# Side-chain swaps in an antibody Fv against Hfq

The target was the RNA-binding protein Hfq from a Bacillota bacterium: MNKLTQNLQDRFLDLLRSQNIAVTVYLLNGYQIKGVITGFDSFTIVVSDGTREDLIYKHAISTITPSRFVNFIPTKEKGENAESG

Starting Fv, numbered sequentially along each chain: VH: QVQLVQSGAEVKKPGSSVKVSCKASGGFFRDTNISWVRQAPGQGLEWMGRIILMTGTANYAQKFQGRVTITADESTSTAYMELSSLRSEDTAVYYCASEDIYGFPPGNYFTIWGQGTMVTVSS VL: DIQMTQSPSSLSASVGDRVTITCRASQGILPFLAWYQQKPGKAPKLLIYDADRLQTGVPSRFSGSGSGTDFTFTISSLQPEDIATYYCQQNFKIPYTFGGGTKVEIK

The two are predicted to dock like this:
């Protein structure tokens, strides 16, 4: 399992959570959950629509689509990676 | 490009049922959700319900619960909306509409619409 | 159900005018709102999704803004081909309700 891939996922989720960005969470069964991410851990995310929260297991998720553009690769971290490349 | 083609206009008596078809072509049928939206003459748009083709699950607006049934036949790439116990106020153009669940645009927005089916309910 | 109150119900403007239509939701819908254009005898056409995102192929004179309960649709410079009825629709929770529509005419 690639550590960079897991770190990018957590960075993406943390940006969405910290900036309170509305998302559509697409589930593998074709259902969709809309709200803001209020928390996550290694296996789950929590999505709130203001009146209820859903705890969603990451393995049931196909796609998380933000309602606006998110740049989750900060310039500082890109600079560190550019040193290595 | 996905296209939705609906069955032709119908004239029905009060108390009867109508079943409108919506045939999809040019895309992956089960990878979409199909909604039904109606518009009475001179009036606005009204969402009736949808079917999630991946699971066969249907959801209905409360106003139509018990009178509407939305189904699909994957072998013919066709969705159906059946409305029972028809009344004169059910006279409307009935549209099917699809959304791309793989996301351009993302979400439950209706990017592709059928041409509409006029249903007239008169005695 | 989430009620969508759209205003005005009709308006008349000259070619080149800025046109503004508003839509208010009865409860918060985040940015999950669409704007559709419908011409007589035709199915609606999606113009804007997620409140402010322009659908592919839609002219840049169309724009949208808002989040929560208050949303605005703007045509920056009205053209003759923009004569139509415009509808907002919330896509936050089923049933996906529409506003009452705004008929736009040329003076």
């Amino acid at each position: 399992m690639n550590k960079l891939t897991q770190n990018l996922q957590d960075r993406f989720l943390d940006l969405l959570r910290s900036q309170n960005i509305a998302v559509t969470v697409y589930l593998l069964n074709g259902y969709q959950i809309k709200g803001v991410i209020t928390g996550f851990d290694s296996f789950t995310i929590v999505v709130s629509d203001g009146t209820r929260e859903d705890l969603i297991y990451k393995h049931a998720i196909s796609t998380i689509t933000p309602s606006r553009f998110v740049n989750f690769i900060p310039t500082k971290e890109k600079g560190e990676n550019a040193e290595s490349g | 490009q996905v296209q939705l083609v609906q069955s032709g206009a119908e004239v029905k008596k009060p108390g009867s049922s109508v079943k409108v078809s919506c045939k999809a072509s040019g895309g992956f049928f089960r990878d979409t959700n199909i909604s039904w939206v109606r518009q009475a003459p001179g009036q606005g748009l009204e969402w009736m319900g949808r079917i999630i083709l991946m699971t066969g699950t249907a959801n209905y607006a409360q106003k139509f619960q018990g009178r509407v049934t939305i189904t699909a036949d994957e072998s013919t790439s066709t969705a159906y909306m059946e409305l029972s116990s028809l009344r004169s106020e059910d006279t409307a153009v009935y549209y099917c509409a699809s959304e791309d669940i793989y996301g351009f645009p993302p979400g439950n927005y209706f990017t592709i619409w059928g041409q509409g089916t006029m249903v007239t309910v008169s005695s | 159900d989430i009620q969508m109150t759209q205003s005005p119900s009709s308006l008349s403007a000259s070619v080149g005018d800025r046109v503004t239509i508003t839509c208010r939701a009865s409860q918060g819908i985040l940015p999950f709102l669409a704007w559709y254009q419908q011409k007589p005898g035709k199915a609606p056409k999606l113009l804007i999704y997620d409140a402010d995102r322009l659908q592919t192929g839609v002219p840049s004179r169309f724009s949208g803004s808002g989040s929560g309960t208050d949303f605005t649709f703007t045509i920056s410079s009205l053209q003759p081909e923009d004569i139509a009825t415009y509808y907002c629709q919330q896509n936050f929770k089923i049933p996906y309700t529409f506003g009452g529509g705004t008929k736009v005419e040329i003076k």

All structures and binding changes were computed, and none was confirmed by measurement.

## Design 1

VH Ile52, which packed against Hfq Gly30 and Tyr31, was swapped to Ser, and VL Phe92, against Hfq Lys34 and Asp49, to Glu. Adding these swaps was predicted to make binding much weaker. No reliable pose emerged. Both removed hydrophobic surface, and Glu92 may have repelled Asp49.

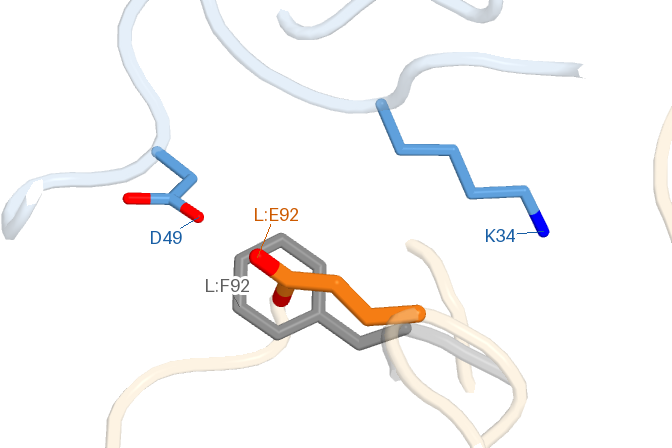
VL Phe92 to Glu, overlaid on the earlier pose near Hfq Lys34 and Asp49, with the old side chain gray, the new orange and the target blue. Here and below, any dashes link polar atoms that lie close in one sampled model; the text follows the consensus of the predictions, so the two can differ.

## Design 2

VH Gly107 and Asn108, hydrogen-bonded to Hfq Tyr26 and to Gln32 and Lys34 respectively, both became Asp. VL Phe92 also became Asp, and VL Lys93, salt-bridged to Hfq Asp49, became Ile. Together they severely impaired predicted binding. The complex could not be modelled confidently, perhaps because Asp49 faced an acid instead of its positive partner.

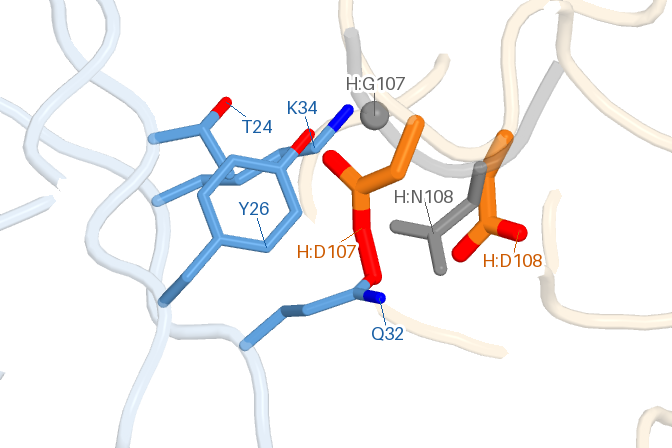
VH Gly107 and Asn108 to Asp, near Hfq Tyr26, Gln32 and Lys34.

## Design 3

VH Ile52, against Hfq Gly30 and Tyr31, became Asn, and VH Gly107, backbone-bonded to Hfq Tyr26, became Ile. Predicted affinity held about steady. Asn52 hydrogen-bonded to the Gly30 backbone, possibly offsetting lost packing, while Ile107 grazed Tyr26. The starting Fv remained the working design.

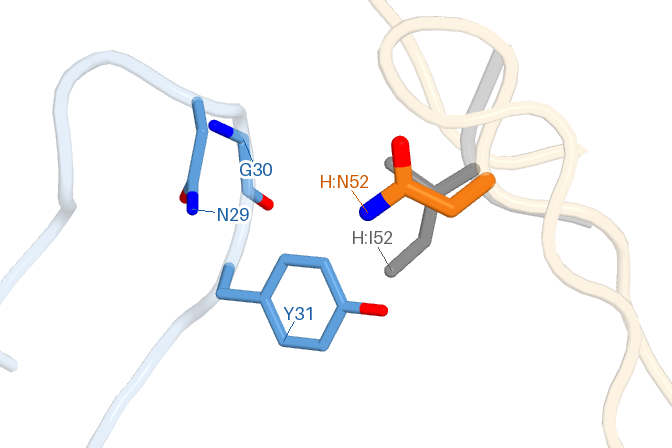
VH Ile52 to Asn, near Hfq Gly30 and Tyr31.

## Design 4

The swaps were VH Asp31 to Arg, Met54 to Ile and Asn108 to Asp, with VL Phe92 to Leu. Asp31 had no steady contact, Met54 touched Hfq Asn29, Asn108 bonded to Hfq Gln32 and Lys34, and Phe92 met Hfq Lys34 and Asp49. Binding was expected to be tighter, and this became the working design.

Leu92 preserved the packing, and VL Asn91 gained a hydrogen bond to Lys34. Arg31 stayed clear, while Ile54 and Asp108 only brushed Hfq. No single swap could be credited.

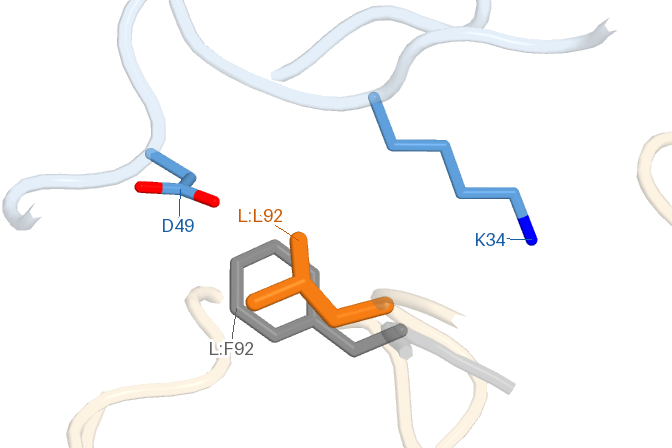
VL Phe92 to Leu, near Hfq Lys34 and Asp49.

## Design 5

VH Phe104, without steady contact, became Leu, and VL Leu30, against Hfq Ala22, Gly35 and Val36, became Tyr. The pair sharply impaired modelled binding and left the pose uncertain. Tyrosine may have been too bulky for that nonpolar patch.

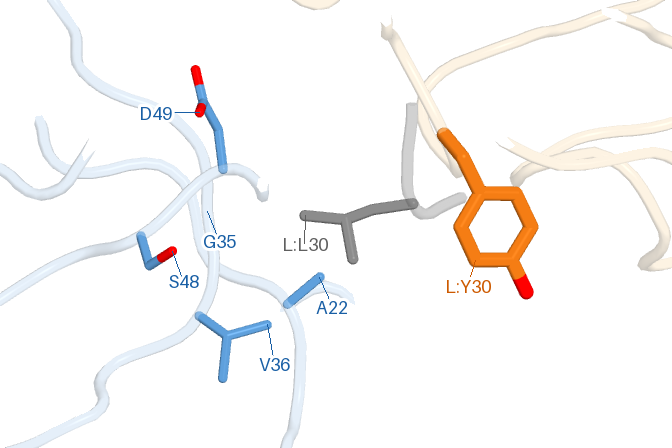
VL Leu30 to Tyr, near Hfq Ala22, Gly35 and Val36.

## Design 6

VH Asn33 to Val and VL Tyr96 to His replaced residues lightly touching Hfq around Gln32. VH Ile52 to Gln and VL Leu30 to Arg replaced those packed at Hfq Gly30 and Ala22, respectively. Computed affinity fell steeply, with no dependable pose. Making two hydrophobic contacts polar was a plausible cause.

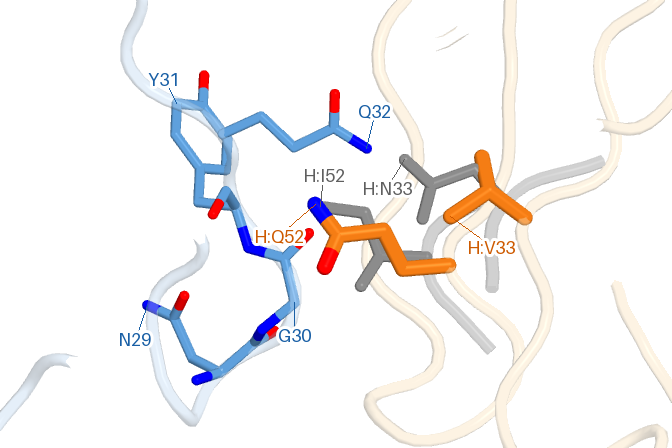
VH Ile52 to Gln and Asn33 to Val, overlaid on the earlier pose near Hfq Gly30, Tyr31 and Gln32.

## Design 7

VL Phe32, against Hfq Ala22, Val23 and Lys34, became His, and VL Leu92, against Hfq Lys34 and Asp49, became Pro. Predicted binding was much weaker, and the placement unresolved. Histidine probably packed less well, and proline may have distorted CDR-L3.

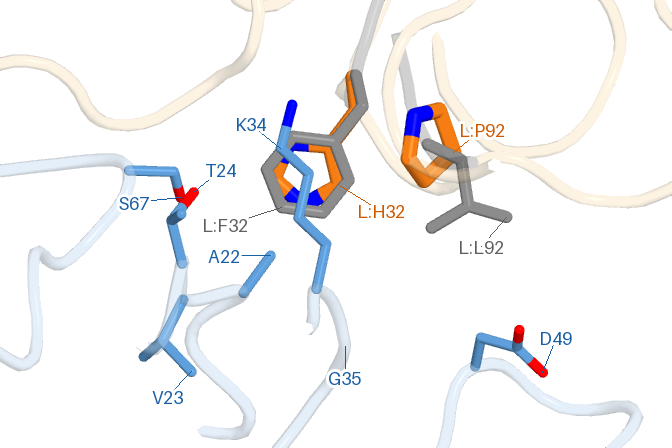
VL Phe32 to His and Leu92 to Pro, overlaid on the earlier pose near Hfq Ala22, Val23, Lys34 and Asp49.

## Design 8

VH Gly107, bonded to Hfq Tyr26, became Ile, and VL Leu92, against Hfq Lys34 and Asp49, became Tyr. VL Gln27, grazing Hfq Thr51, became Asn, and noncontacting VL Gly28 became Tyr. These swaps had little effect on predicted binding and were dropped.

Tyr92 packed on Lys34 and bonded to the Asp49 backbone. VH gained contacts with Hfq Tyr26, Gly30 and Gln32, but VL Asn91 lost its bonds to Lys34, suggesting an even trade.

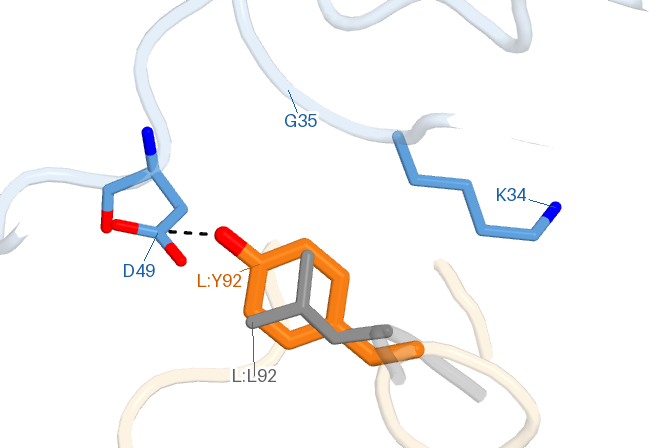
VL Leu92 to Tyr, near Hfq Lys34 and Asp49.

## Design 9

VH Gly107, bonded to Hfq Tyr26, became Asn, and VL Asn91, bonded to Hfq Lys34, became His. Modelled affinity fell. Asn107 hydrogen-bonded to Tyr26 and Lys34, and His91 kept the Lys34 bonds, although VH Pro106 left Hfq Thr65. These contacts did not clearly explain the decline.

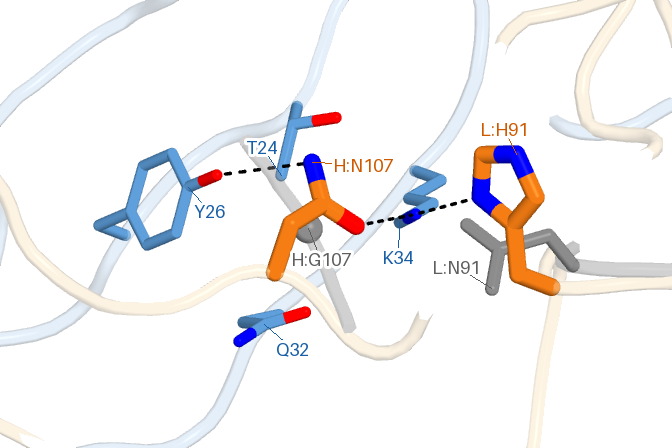
VH Gly107 to Asn and VL Asn91 to His, near Hfq Tyr26 and Lys34.

## Design 10

VH Ile54, lightly touching Hfq Leu28 through Gly30, became Tyr, and VH Gly107, bonded to Hfq Tyr26, became Trp. Binding was expected to be far weaker. No credible pose was found, and either large ring may have crowded the interface.

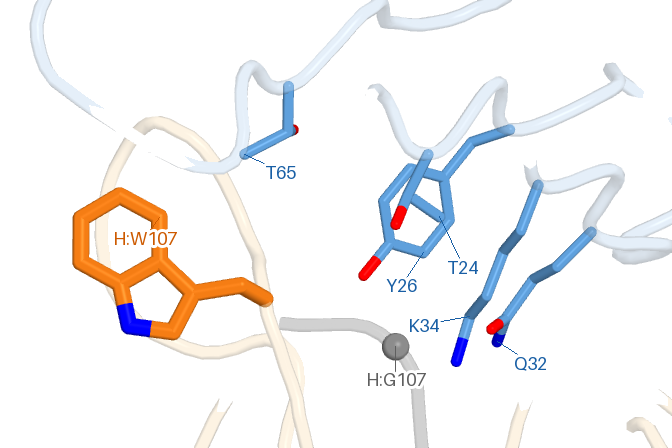
VH Gly107 to Trp, overlaid on the earlier pose near Hfq Tyr26, Gln32 and Lys34.

## Design 11

VH Thr55, against Hfq Asn29, became Asn, and VH Gly107, bonded to Hfq Tyr26, became Ile. The pair greatly improved predicted binding, giving a new working design.

Asn55 hydrogen-bonded to the Asn29 backbone, while Ile107 only skimmed Tyr26. VH Asn33, Asn59 and Ile101 gained contacts with Hfq Gly30, Tyr31 and Tyr26, respectively, suggesting that VH sat more snugly. Ile107 had brought no net gain in designs 3 and 8, so Asn55 or the pairing probably mattered.

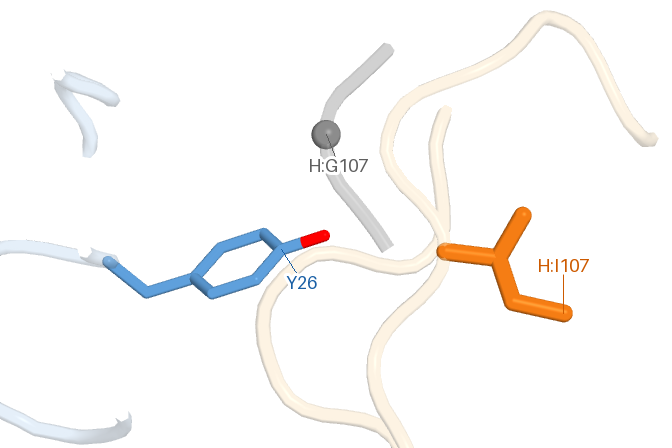
VH Gly107 to Ile near Hfq Tyr26, with the old binder overlaid on the new pose.

## Design 12

VH Tyr102, hydrogen-bonded to the Hfq Leu28 backbone, became Phe, and noncontacting VH Thr111 became Ser. Computed affinity held roughly steady, and neither swap was kept. Phe102 packed against Hfq Leu28 and Ser62, perhaps compensating for the missing hydroxyl.

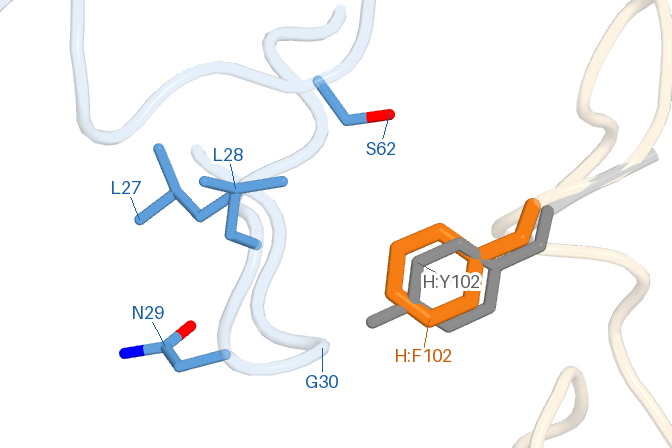
VH Tyr102 to Phe, near Hfq Leu28 and Ser62.

## Design 13

The VH swaps were Arg50 to Val, Thr57 to Trp, Asn59 to Asp and Asp108 to Val. Arg50 bonded to Hfq Gln32, Thr57 grazed Hfq Tyr31, and Asn59 bonded to it. Asp108 by now hydrogen-bonded to Hfq Tyr26 and salt-bridged Lys34. Predicted binding became much weaker.

Val50 lost contact and Asp59 merely brushed Tyr31. Trp57 packed on Tyr31 and Val108 on Hfq Thr24 and Gln32, but this apparently could not replace the polar network.

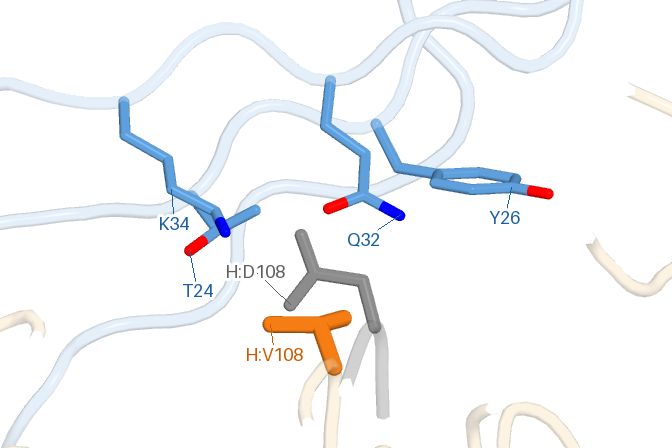
VH Asp108 to Val, near Hfq Thr24, Tyr26, Gln32 and Lys34.

## Design 14

VH Tyr102, bonded to Hfq Leu28, again became Phe, and VL Arg53, bonded to the backbone of Hfq Pro66 and Ser67, became Asn. The pair scarcely affected modelled binding and was set aside. Phe102 packed as before, and Asn53 retained the Ser67 bond, which may have sufficed.

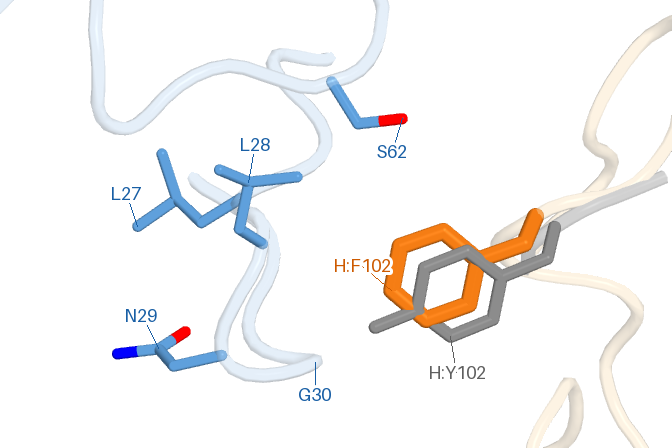
VH Tyr102 to Phe, beside Hfq Leu28, Asn29 and Ser62.

## Design 15

VH Thr32, without steady contact, became Ile, and VH Tyr102, bonded to Hfq Leu28, became Phe. Predicted affinity rose, and both swaps were kept.

Phe102 again met Hfq Leu28 and Ser62, and VH Asp108 gained a bond to Hfq Gln32. Ile32 made no steady contact. Because designs 12 and 14 had shown no gain with Phe102, Ile32 may have helped indirectly, perhaps by supporting neighbouring loops.

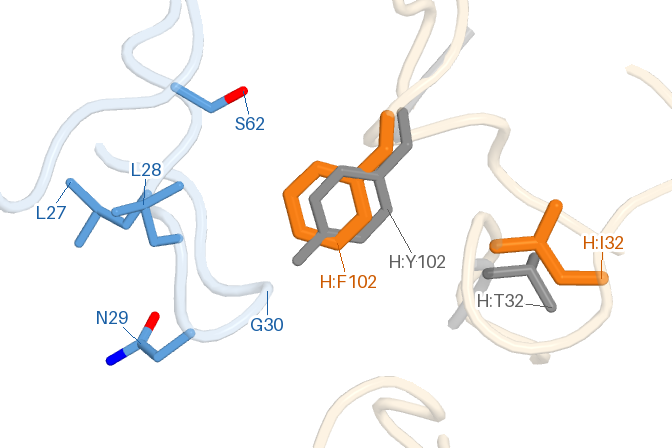
VH Tyr102 to Phe and Thr32 to Ile, with Hfq Leu28 and Ser62.

## Final sequence and interface preferences

Design 15 was the best overall, with a confidently modelled interface and far stronger predicted binding than the start. It carried VH Arg31, Ile32, Ile54, Asn55, Phe102, Ile107 and Asp108, plus VL Leu92.

Final Fv: VH: QVQLVQSGAEVKKPGSSVKVSCKASGGFFRRINISWVRQAPGQGLEWMGRIILINGTANYAQKFQGRVTITADESTSTAYMELSSLRSEDTAVYYCASEDIFGFPPIDYFTIWGQGTMVTVSS VL: DIQMTQSPSSLSASVGDRVTITCRASQGILPFLAWYQQKPGKAPKLLIYDADRLQTGVPSRFSGSGSGTDFTFTISSLQPEDIATYYCQQNLKIPYTFGGGTKVEIK

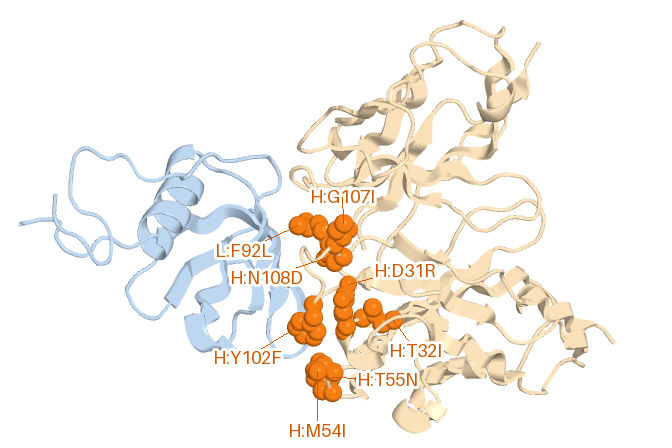
The final complex, with Hfq pale blue, the Fv pale orange and changed side chains as orange spheres.

The predictions favored a polar VH network along Hfq Tyr26 to Lys34: Asn55 and Asn33 for the backbone at Asn29 and Gly30, Asn59 for Tyr31, Arg50 and Glu99 for Gln32, and acidic Asp108 for Tyr26 and Lys34. Hydrophobic VH Ile52, Ile101, Phe102 and Pro106 packed around it, though Asn52 and Tyr102 were tolerated.

On VL, they favored nonpolar Leu30 and Phe32 over the Hfq Ala22 patch, Leu or an aromatic at 92 against Lys34, and positive Lys93 opposite Asp49. They disfavored acids or proline at VL 92, Tyr or Arg at VL 30, paired large rings at VH 54 and 107, and stripping the polar network. Each of these was tried only in combination, so individual blame remained uncertain.